The target is a CoA-binding domain-containing protein from Agaricomycotina.

Target sequence: MQAAQQKTFLSAPKFAVIGASKDQSKWGTKVLQWYIERDLSVTPVHPKESELEGIAAVKDISEIPDLSNTSVSLITNPAITLNILKSLKEKDISPNALWLQPGVADQTVIDYLNESGLEEKAVFGGPCILVLGDGVRKSLL

Starting nanobody, numbered sequentially along the chain: QVQLQESGGGLVQAGGSLRLSCAVSGITFRSLAMYWYRQAPGKQRELVAIIGSSGITYYADSAKGRFTISRDNTKNTVYLQMDNLKPEDTAVYYCNAMNLDSPYWGQGTQVTVSS

This is the structural model for those sequences.
């Protein structure tokens, strides 16, 4: 039940986080910190901040360098998440994999993942990388 | 106020079964991912099972094949059916709901499995 998607996600050489901010209490910031603490290559995406957690940010998912080799964590409300997913199709771009944290995918987002075929490379609906990520990484060794 | 209330714990003989319930109020239940954790004395809290809003499930290795997580959106309740219980399953079991704001935790229910 998404075990293959979790492995595919964490096998990527690069990562990105959409939904981090300067607020240390927010889940997006905690996910960004999770990558940093493990020395994983991570790029924050933020529409206004030029830097988060000491790392240069890009403004949009389309600006992530080498996106096809980058797995993207999403910690955004469902409306924003839906727009991001639709933009992938509109721009004909695709990340290596997606991880939608708990609360990111409402039924509309889930329906779109299925209709678009993105569900094949997406973790969504319940799994949290802060809970499962280390176990998955260990299984890749 | 968001409230998670576990029930169904107790004392059971090894090989027996228990069904835990977690009733959720104060928040839209059908959009939540629901988790069961457990914590034995002197150990770290560990994940047991997850059920997502869409019904997708995940089980820790210790729970696979013996435990079943389920949800009833009409009753705003998540369940953990525990079969073939072992003394190693003795712990306080917690339900947990996650969304973008914060995790919400129940108070826990004690499960004790005697040999």
């Amino acid at each position: 039940m998404q075990a293959a998607q979790q492995k595919t996600f964490l096998s990527a050489p690069k990562f990105a986080v959409i939904g981090a901010s300067k607020d240390q209490s927010k889940w997006g910031t905690k996910v960004l910190q999770w990558y940093i603490e493990r020395d994983l290559s991570v790029t924050p995406v933020h529409p206004k901040e030029s830097e988060l957690e000491g790392i240069a940010a890009v403004k949009d998912i389309s600006e992530i360098p080498d996106l096809s080799n980058t797995s993207v964590s999403l910690i955004t409300n469902p409306a924003i998440t839906l727009n991001i997913l639709k933009s992938l199709k509109e721009k004909d771009i695709s990340p290596n994999a997606l991880w939608l944290q708990p609360g990111v995918a409402d039924q509309t987002v889930i329906d779109y993942l299925n209709e678009s075929g993105l569900e094949e490379k997406a973790v969504f609906g319940g799994p949290c990388i802060l809970v499962l990520g280390d176990g998955v990484r260990k299984s890749l060794l | 106020q968001v409230q998670l209330q576990e029930s169904g714990g107790g004392l059971v003989q090894a090989g027996g079964s228990l069904r835990l319930s977690c009733a959720v109020s104060g928040i839209t239940f059908r959009s939540l991912a629901m988790y069961w954790y457990r914590q034995a004395p002197g150990k770290q809290r560990e994940l047991v099972a997850i059920i997502g809003s869409s019904g997708i499930t995940y089980y820790a290795d210790s729970a696979k094949g013996r435990f079943t997580i389920s949800r009833d959106n009409t009753k705003n309740t998540v369940y953990l059916q525990m079969d073939n219980l072992k003394p190693e399953d003795t712990a306080v079991y917690y339900c947990n709901a996650m969304n973008l704001d914060s995790p919400y935790w129940g108070q826990g229910t004690q499960v004790t499995v005697s040999s």

Every structure here, and every gain, loss or tie in binding, is computed rather than measured.

Step 1. What is the net effect on binding of the replacements R30S, S53T and P103E?

Result: A predicted gain, and this variant becomes the parent sequence. Binder position 30 makes no steady contact either way, and 103 still packs against target W27. In CDR2, T53 only grazes target A105 and G125, losing the backbone hydrogen bond S53 made with G125, while binder I50 leaves target L132. These contacts do not explain the gain, and no single replacement can be credited.

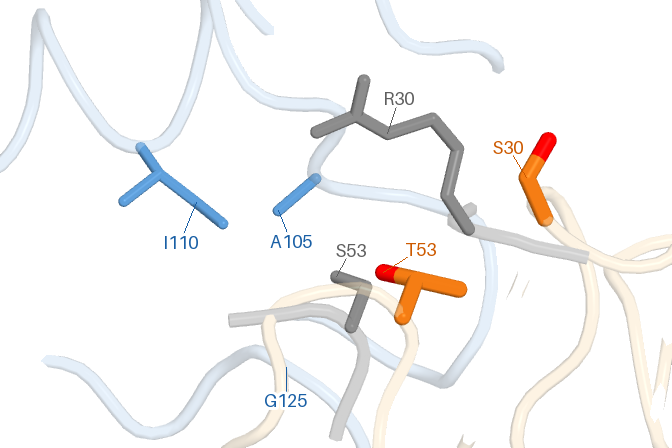
S53T and R30S with target A105, I110 and G125, showing old side chains in gray, new ones in orange and target residues in blue. The close-ups each come from a single predicted structure, whose polar contacts are dashed; the discussion ignores those that don't recur across predictions.

Step 2. Is G52I affinity-enhancing, affinity-reducing or neutral?

Result: Affinity-enhancing in the model, so it joins the parent sequence. In CDR2, glycine offered a backbone hydrogen bond to target G125. Isoleucine instead packs along target G125, G126 and P127, probably filling space that the two glycines leave open. Binder Y35 gains a hydrogen bond to the target C128 backbone and contact with V131, although binder I50 and I56 lose contact with target G126 and F124, respectively.

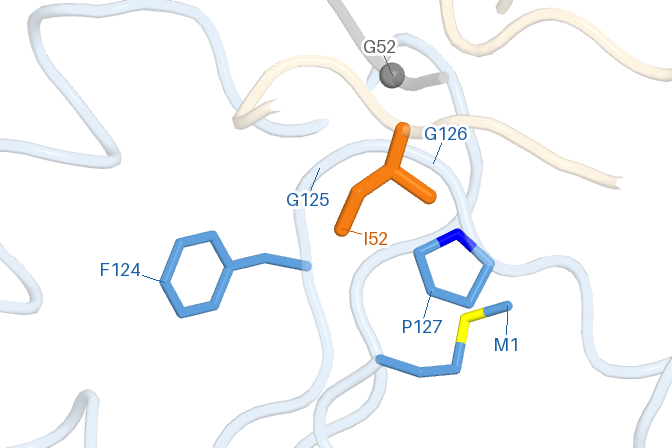
G52I with target M1 and F124 through P127.

Step 3. Would I56V, Y58H and D101E together set this binder back?

Result: Yes, predicted binding worsens, and the parent sequence stays. The CDR2 positions 56 and 58 still meet target M1 and L132, respectively, but smaller side chains may cover these hydrophobic residues less well. In CDR3, D101 brushes target K26 and W27, E101 only W27. Binder M98 also leaves target W27. The individual effects cannot be separated.

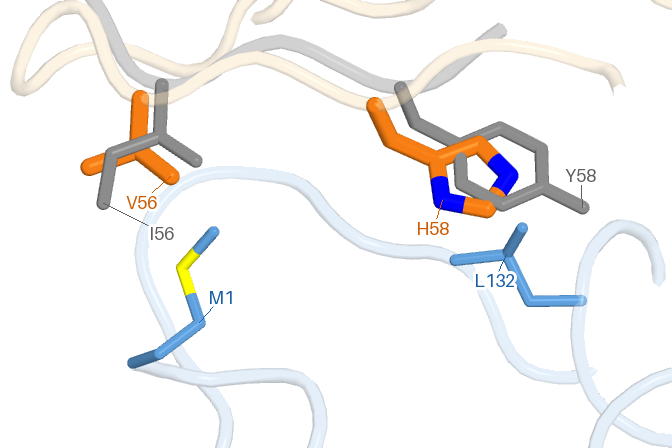
Y58H and I56V with target M1 and L132.

Step 4. Would you expect S102T to help the binder engage the target?

Result: No, predicted engagement is about the same, and S102 stays. Either residue at this CDR3 position only skims target W27, so an extra methyl group probably adds little. Binder M98 loses contact with that tryptophan at no evident cost.

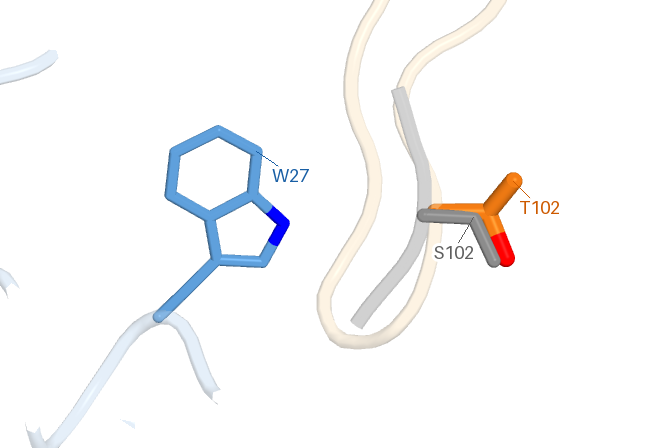
S102T with target W27.

Step 5. Does combining Y35T, S102V and E103I affect binding?

Result: It seems to: predicted binding weakens sharply, and the variant is dropped. No reliable complex emerges, so new contacts are unknown. In the parent sequence, Y35 in CDR1 hydrogen-bonds to the target backbone at G126 and C128 and packs against V131, while binder S102 and E103 lie by target W27. Threonine is probably too short to do tyrosine's job, but any of the three replacements could contribute.

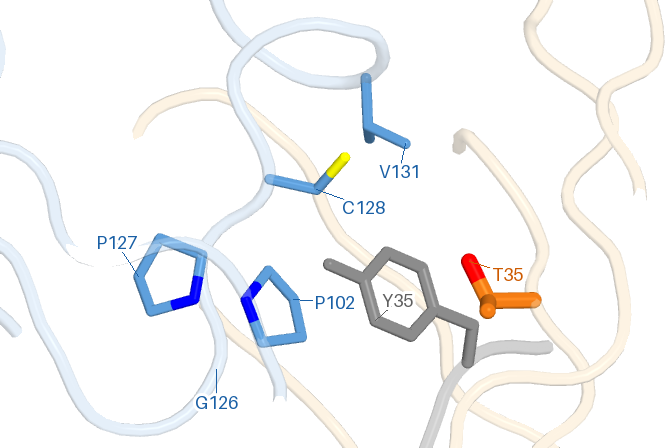
Y35T with target P102, G126, P127, C128 and V131.

Step 6. What is the net effect of Y35R alone?

Result: A large predicted loss, so Y35 stays. The model cannot place the binder with confidence. Arginine can donate hydrogen bonds, but its flexible, charged side chain seems a poor substitute for a rigid ring beside target V131.

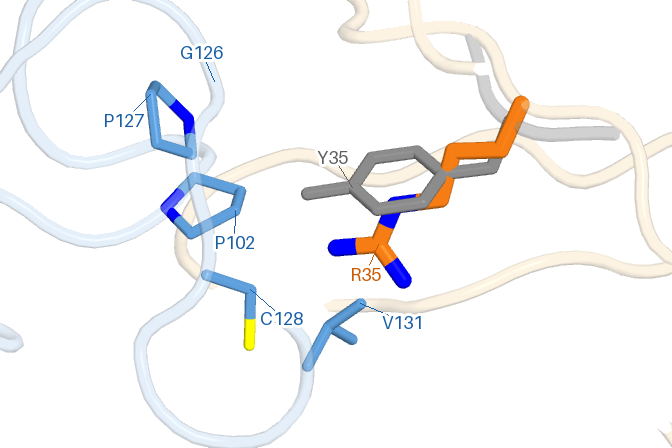
Y35R laid onto the parent's pose, with target P102, G126, P127, C128 and V131.

Step 7. How would you classify Y35F: enhancing, reducing or neutral?

Result: Strongly affinity-reducing by prediction, and it is set aside. Again the binding pose is uncertain. Phenylalanine keeps the ring and removes only the hydroxyl, which suggests that tyrosine's hydrogen bonds to target G126 and C128 are central.

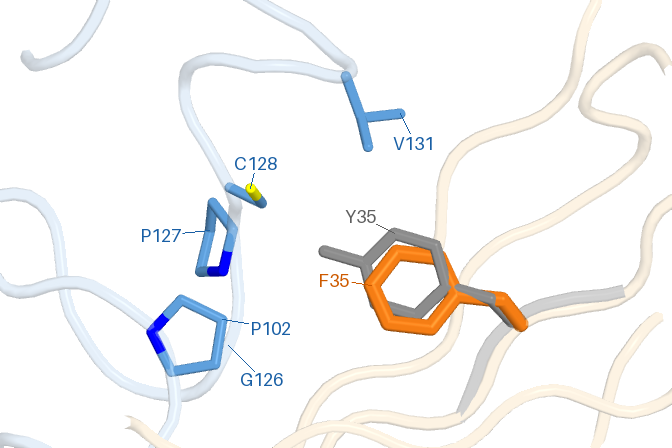
Y35F laid onto the parent's pose, with target P102, G126, P127, C128 and V131.

Step 8. Would I52V be a step backward?

Result: Yes, modelled binding worsens, so I52 remains. Valine touches the same target residues, G125 through P127, but with one carbon fewer it probably fills the space less snugly.

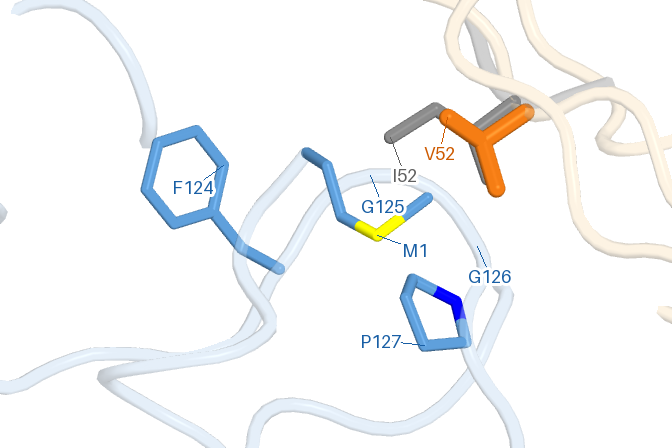
I52V with target M1 and F124 through P127.

Step 9. Should I56L help the binder engage the target?

Result: Yes, it is predicted to help, and it enters the parent sequence. Both isomers pack against target M1, so the contacts alone do not explain the difference. Leucine branches farther from the backbone and may fit the methionine better.

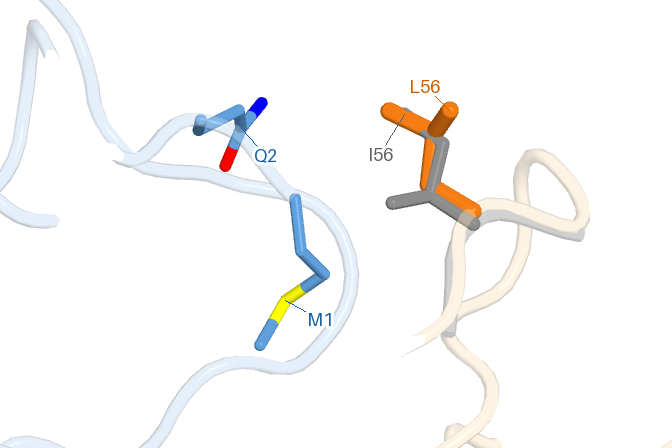
I56L with target M1 and Q2.

Step 10. Does L100T change how well the binder binds?

Result: Apparently so: computed binding weakens greatly, and L100 is kept. This CDR3 leucine rests on target I75, T76, N77 and G103. Threonine keeps G103, adds V104 and forms a backbone hydrogen bond with target P102, but loses I75 through N77. The new bond seems not to repay the lost packing.

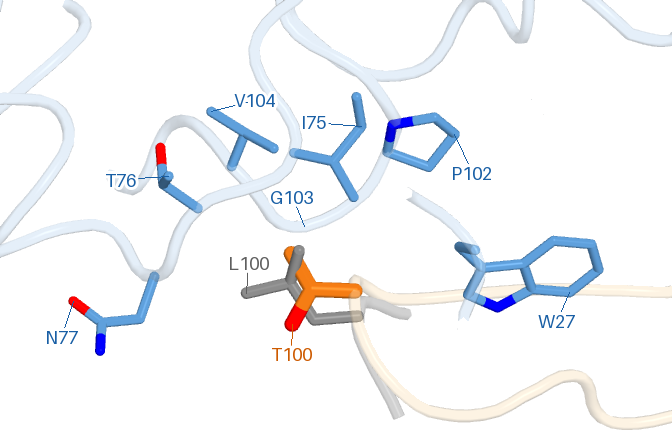
L100T with target W27, I75 through N77 and P102 through V104.

Step 11. What is the net effect of Y35F now that the parent sequence carries L56?

Result: Again a large predicted loss, and Y35 stays. No dependable pose is found. L56 evidently cannot compensate for removing the hydroxyl that bonds to the target backbone.

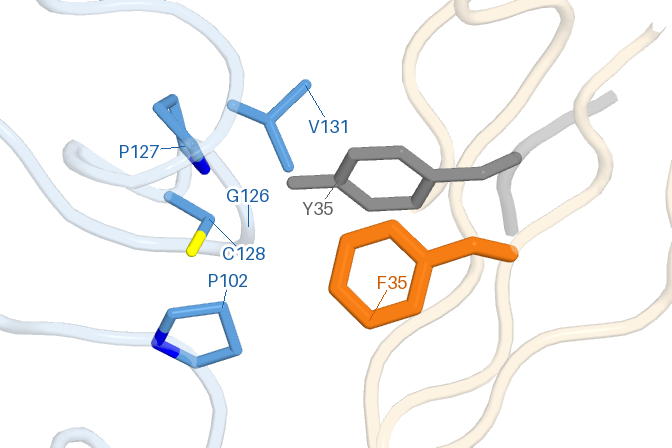
Y35F with target P102, G126, P127, C128 and V131.

Step 12. Does E103Q enhance affinity, reduce it or leave it alone?

Result: It greatly reduces predicted affinity, so E103 remains. Both residues pack against target W27. Binder M98 loses its W27 contact, but that also happens in step 4 without harm. Glutamate's negative charge may matter, though the contacts do not show why.

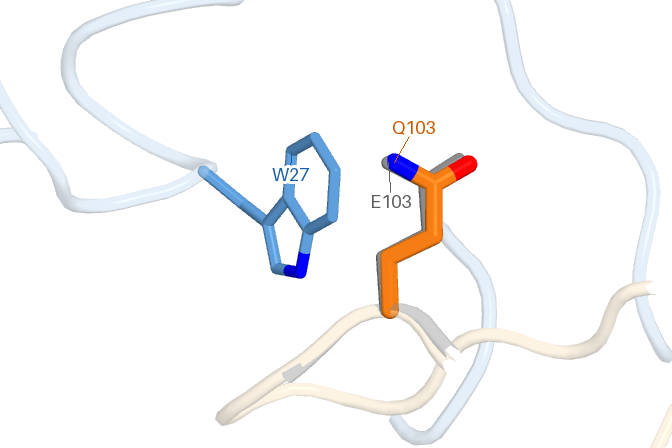
E103Q with target W27.

Step 13. Would L56K set the binder back?

Result: Yes, predicted binding is far worse, and L56 stays. Lysine gives up the packing on target M1 and merely grazes target A3, while binder M98 again leaves target W27. A charged tip probably suits the methionine less than leucine's hydrocarbon does.

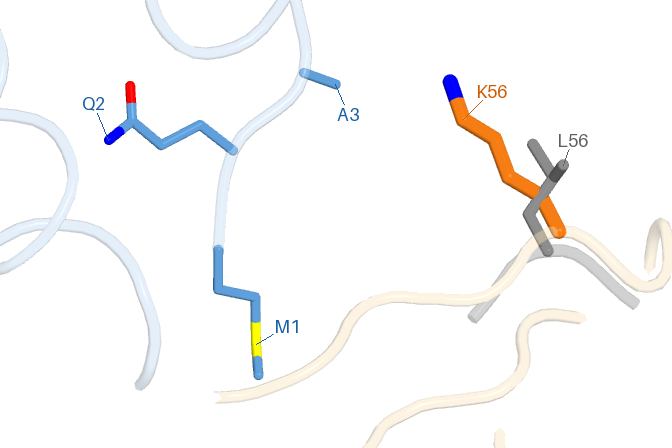
L56K with target M1, Q2 and A3.

Step 14. Would you expect Y58F to improve engagement?

Result: No, it is predicted to hinder engagement severely, and Y58 is retained. Both rings pack against target M1 and L132. Only the hydroxyl differs, and no hydrogen bond from it to the target is seen, so the contacts leave this loss unexplained.

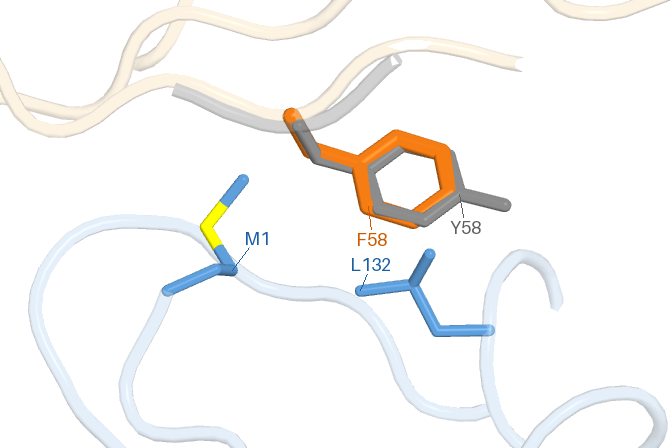
Y58F with target M1 and L132.

Step 15. Does L100P affect binding?

Result: It seems to: modelled binding weakens sharply, so L100 stays. Like threonine, proline contacts target G103 and V104 but misses I75 through N77. A polar and a nonpolar replacement thus fare alike, suggesting that leucine's reach is what counts.

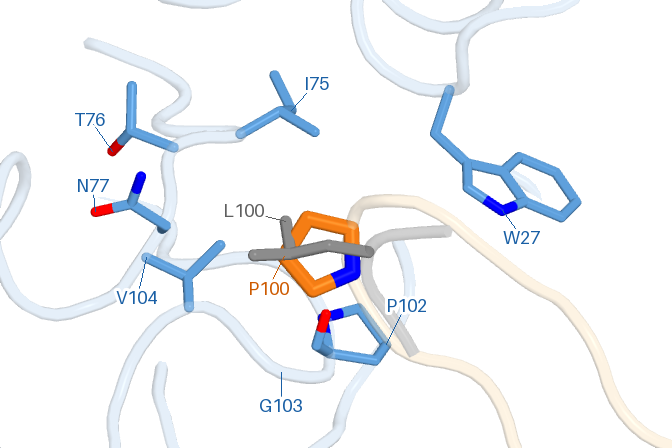
L100P with target W27, I75 through N77 and P102 through V104.

Step 16. What is the net effect of Y35H, I52T and Y58V together?

Result: A large predicted loss, leaving the parent sequence unchanged. The binder has no trustworthy pose. All three side chains shrink, plausibly disturbing Y35's hydrogen bonds, I52's packing on target M1 and G125 through P127, and Y58's on target M1 and L132. Their shares of the loss are unknown.

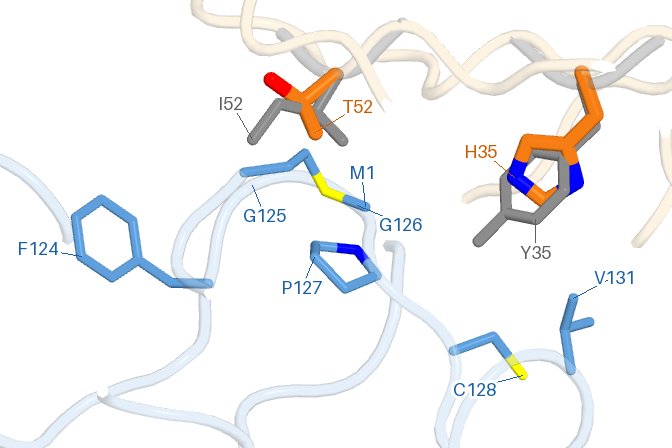
I52T and Y35H laid onto the parent's pose, with target M1, F124 through C128 and V131.

Step 17. Is the combination of Y35R, I50L and I52L enhancing, reducing or neutral?

Result: Strongly affinity-reducing in the model, and it is not carried forward. No convincing complex forms. Y35R alone does the same in step 6, so this says little about leucine at binder position 50, beside target L132, or at 52, over the target's glycine loop.

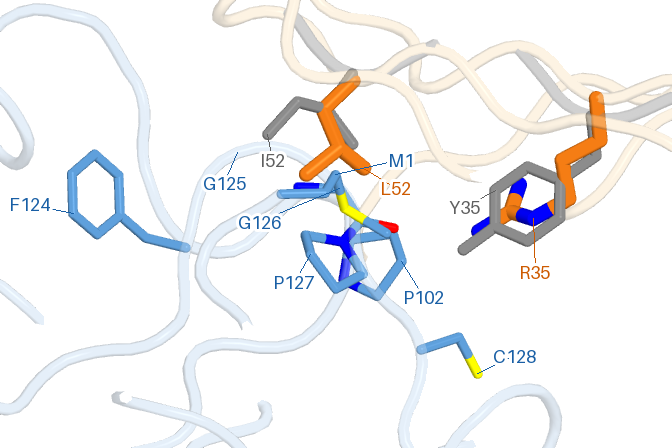
I52L and Y35R laid onto the parent's pose, with target M1, P102 and F124 through C128.

The best design carries R30S, G52I, S53T, I56L and P103E. It has a confidently modelled interface and is predicted to bind far better than the starting nanobody.

Final sequence: QVQLQESGGGLVQAGGSLRLSCAVSGITFSSLAMYWYRQAPGKQRELVAIIITSGLTYYADSAKGRFTISRDNTKNTVYLQMDNLKPEDTAVYYCNAMNLDSEYWGQGTQVTVSS

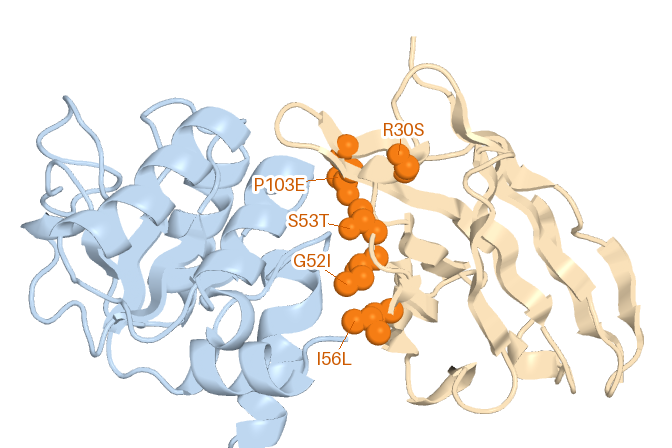
The final complex, with the target pale blue, the binder pale orange and side chains that differ from the start as orange spheres.

The predictions favor a binder that grips the target's G125 to C128 loop with both hydrogen bonds and close packing. Binder position 35 needs tyrosine, its hydroxyl reaching the loop's backbone and its ring lying on target V131. Position 52 does best with isoleucine, and in the final model binder T53 also hydrogen-bonds to target G125. Nearby, the predictions favor leucine at 56 against target M1 and tyrosine at 58 against target M1 and L132. In CDR3, they favor leucine at 100, reaching target I75 through N77, and glutamate at 103 beside target W27. Binder A33, L47, I50, M98 and N99 add contacts but are never tested singly.

The replacements to avoid, by these predictions, are those that remove either tyrosine hydroxyl, shorten the side chain at 52 or 100, put lysine at 56 or exchange E103 for glutamine.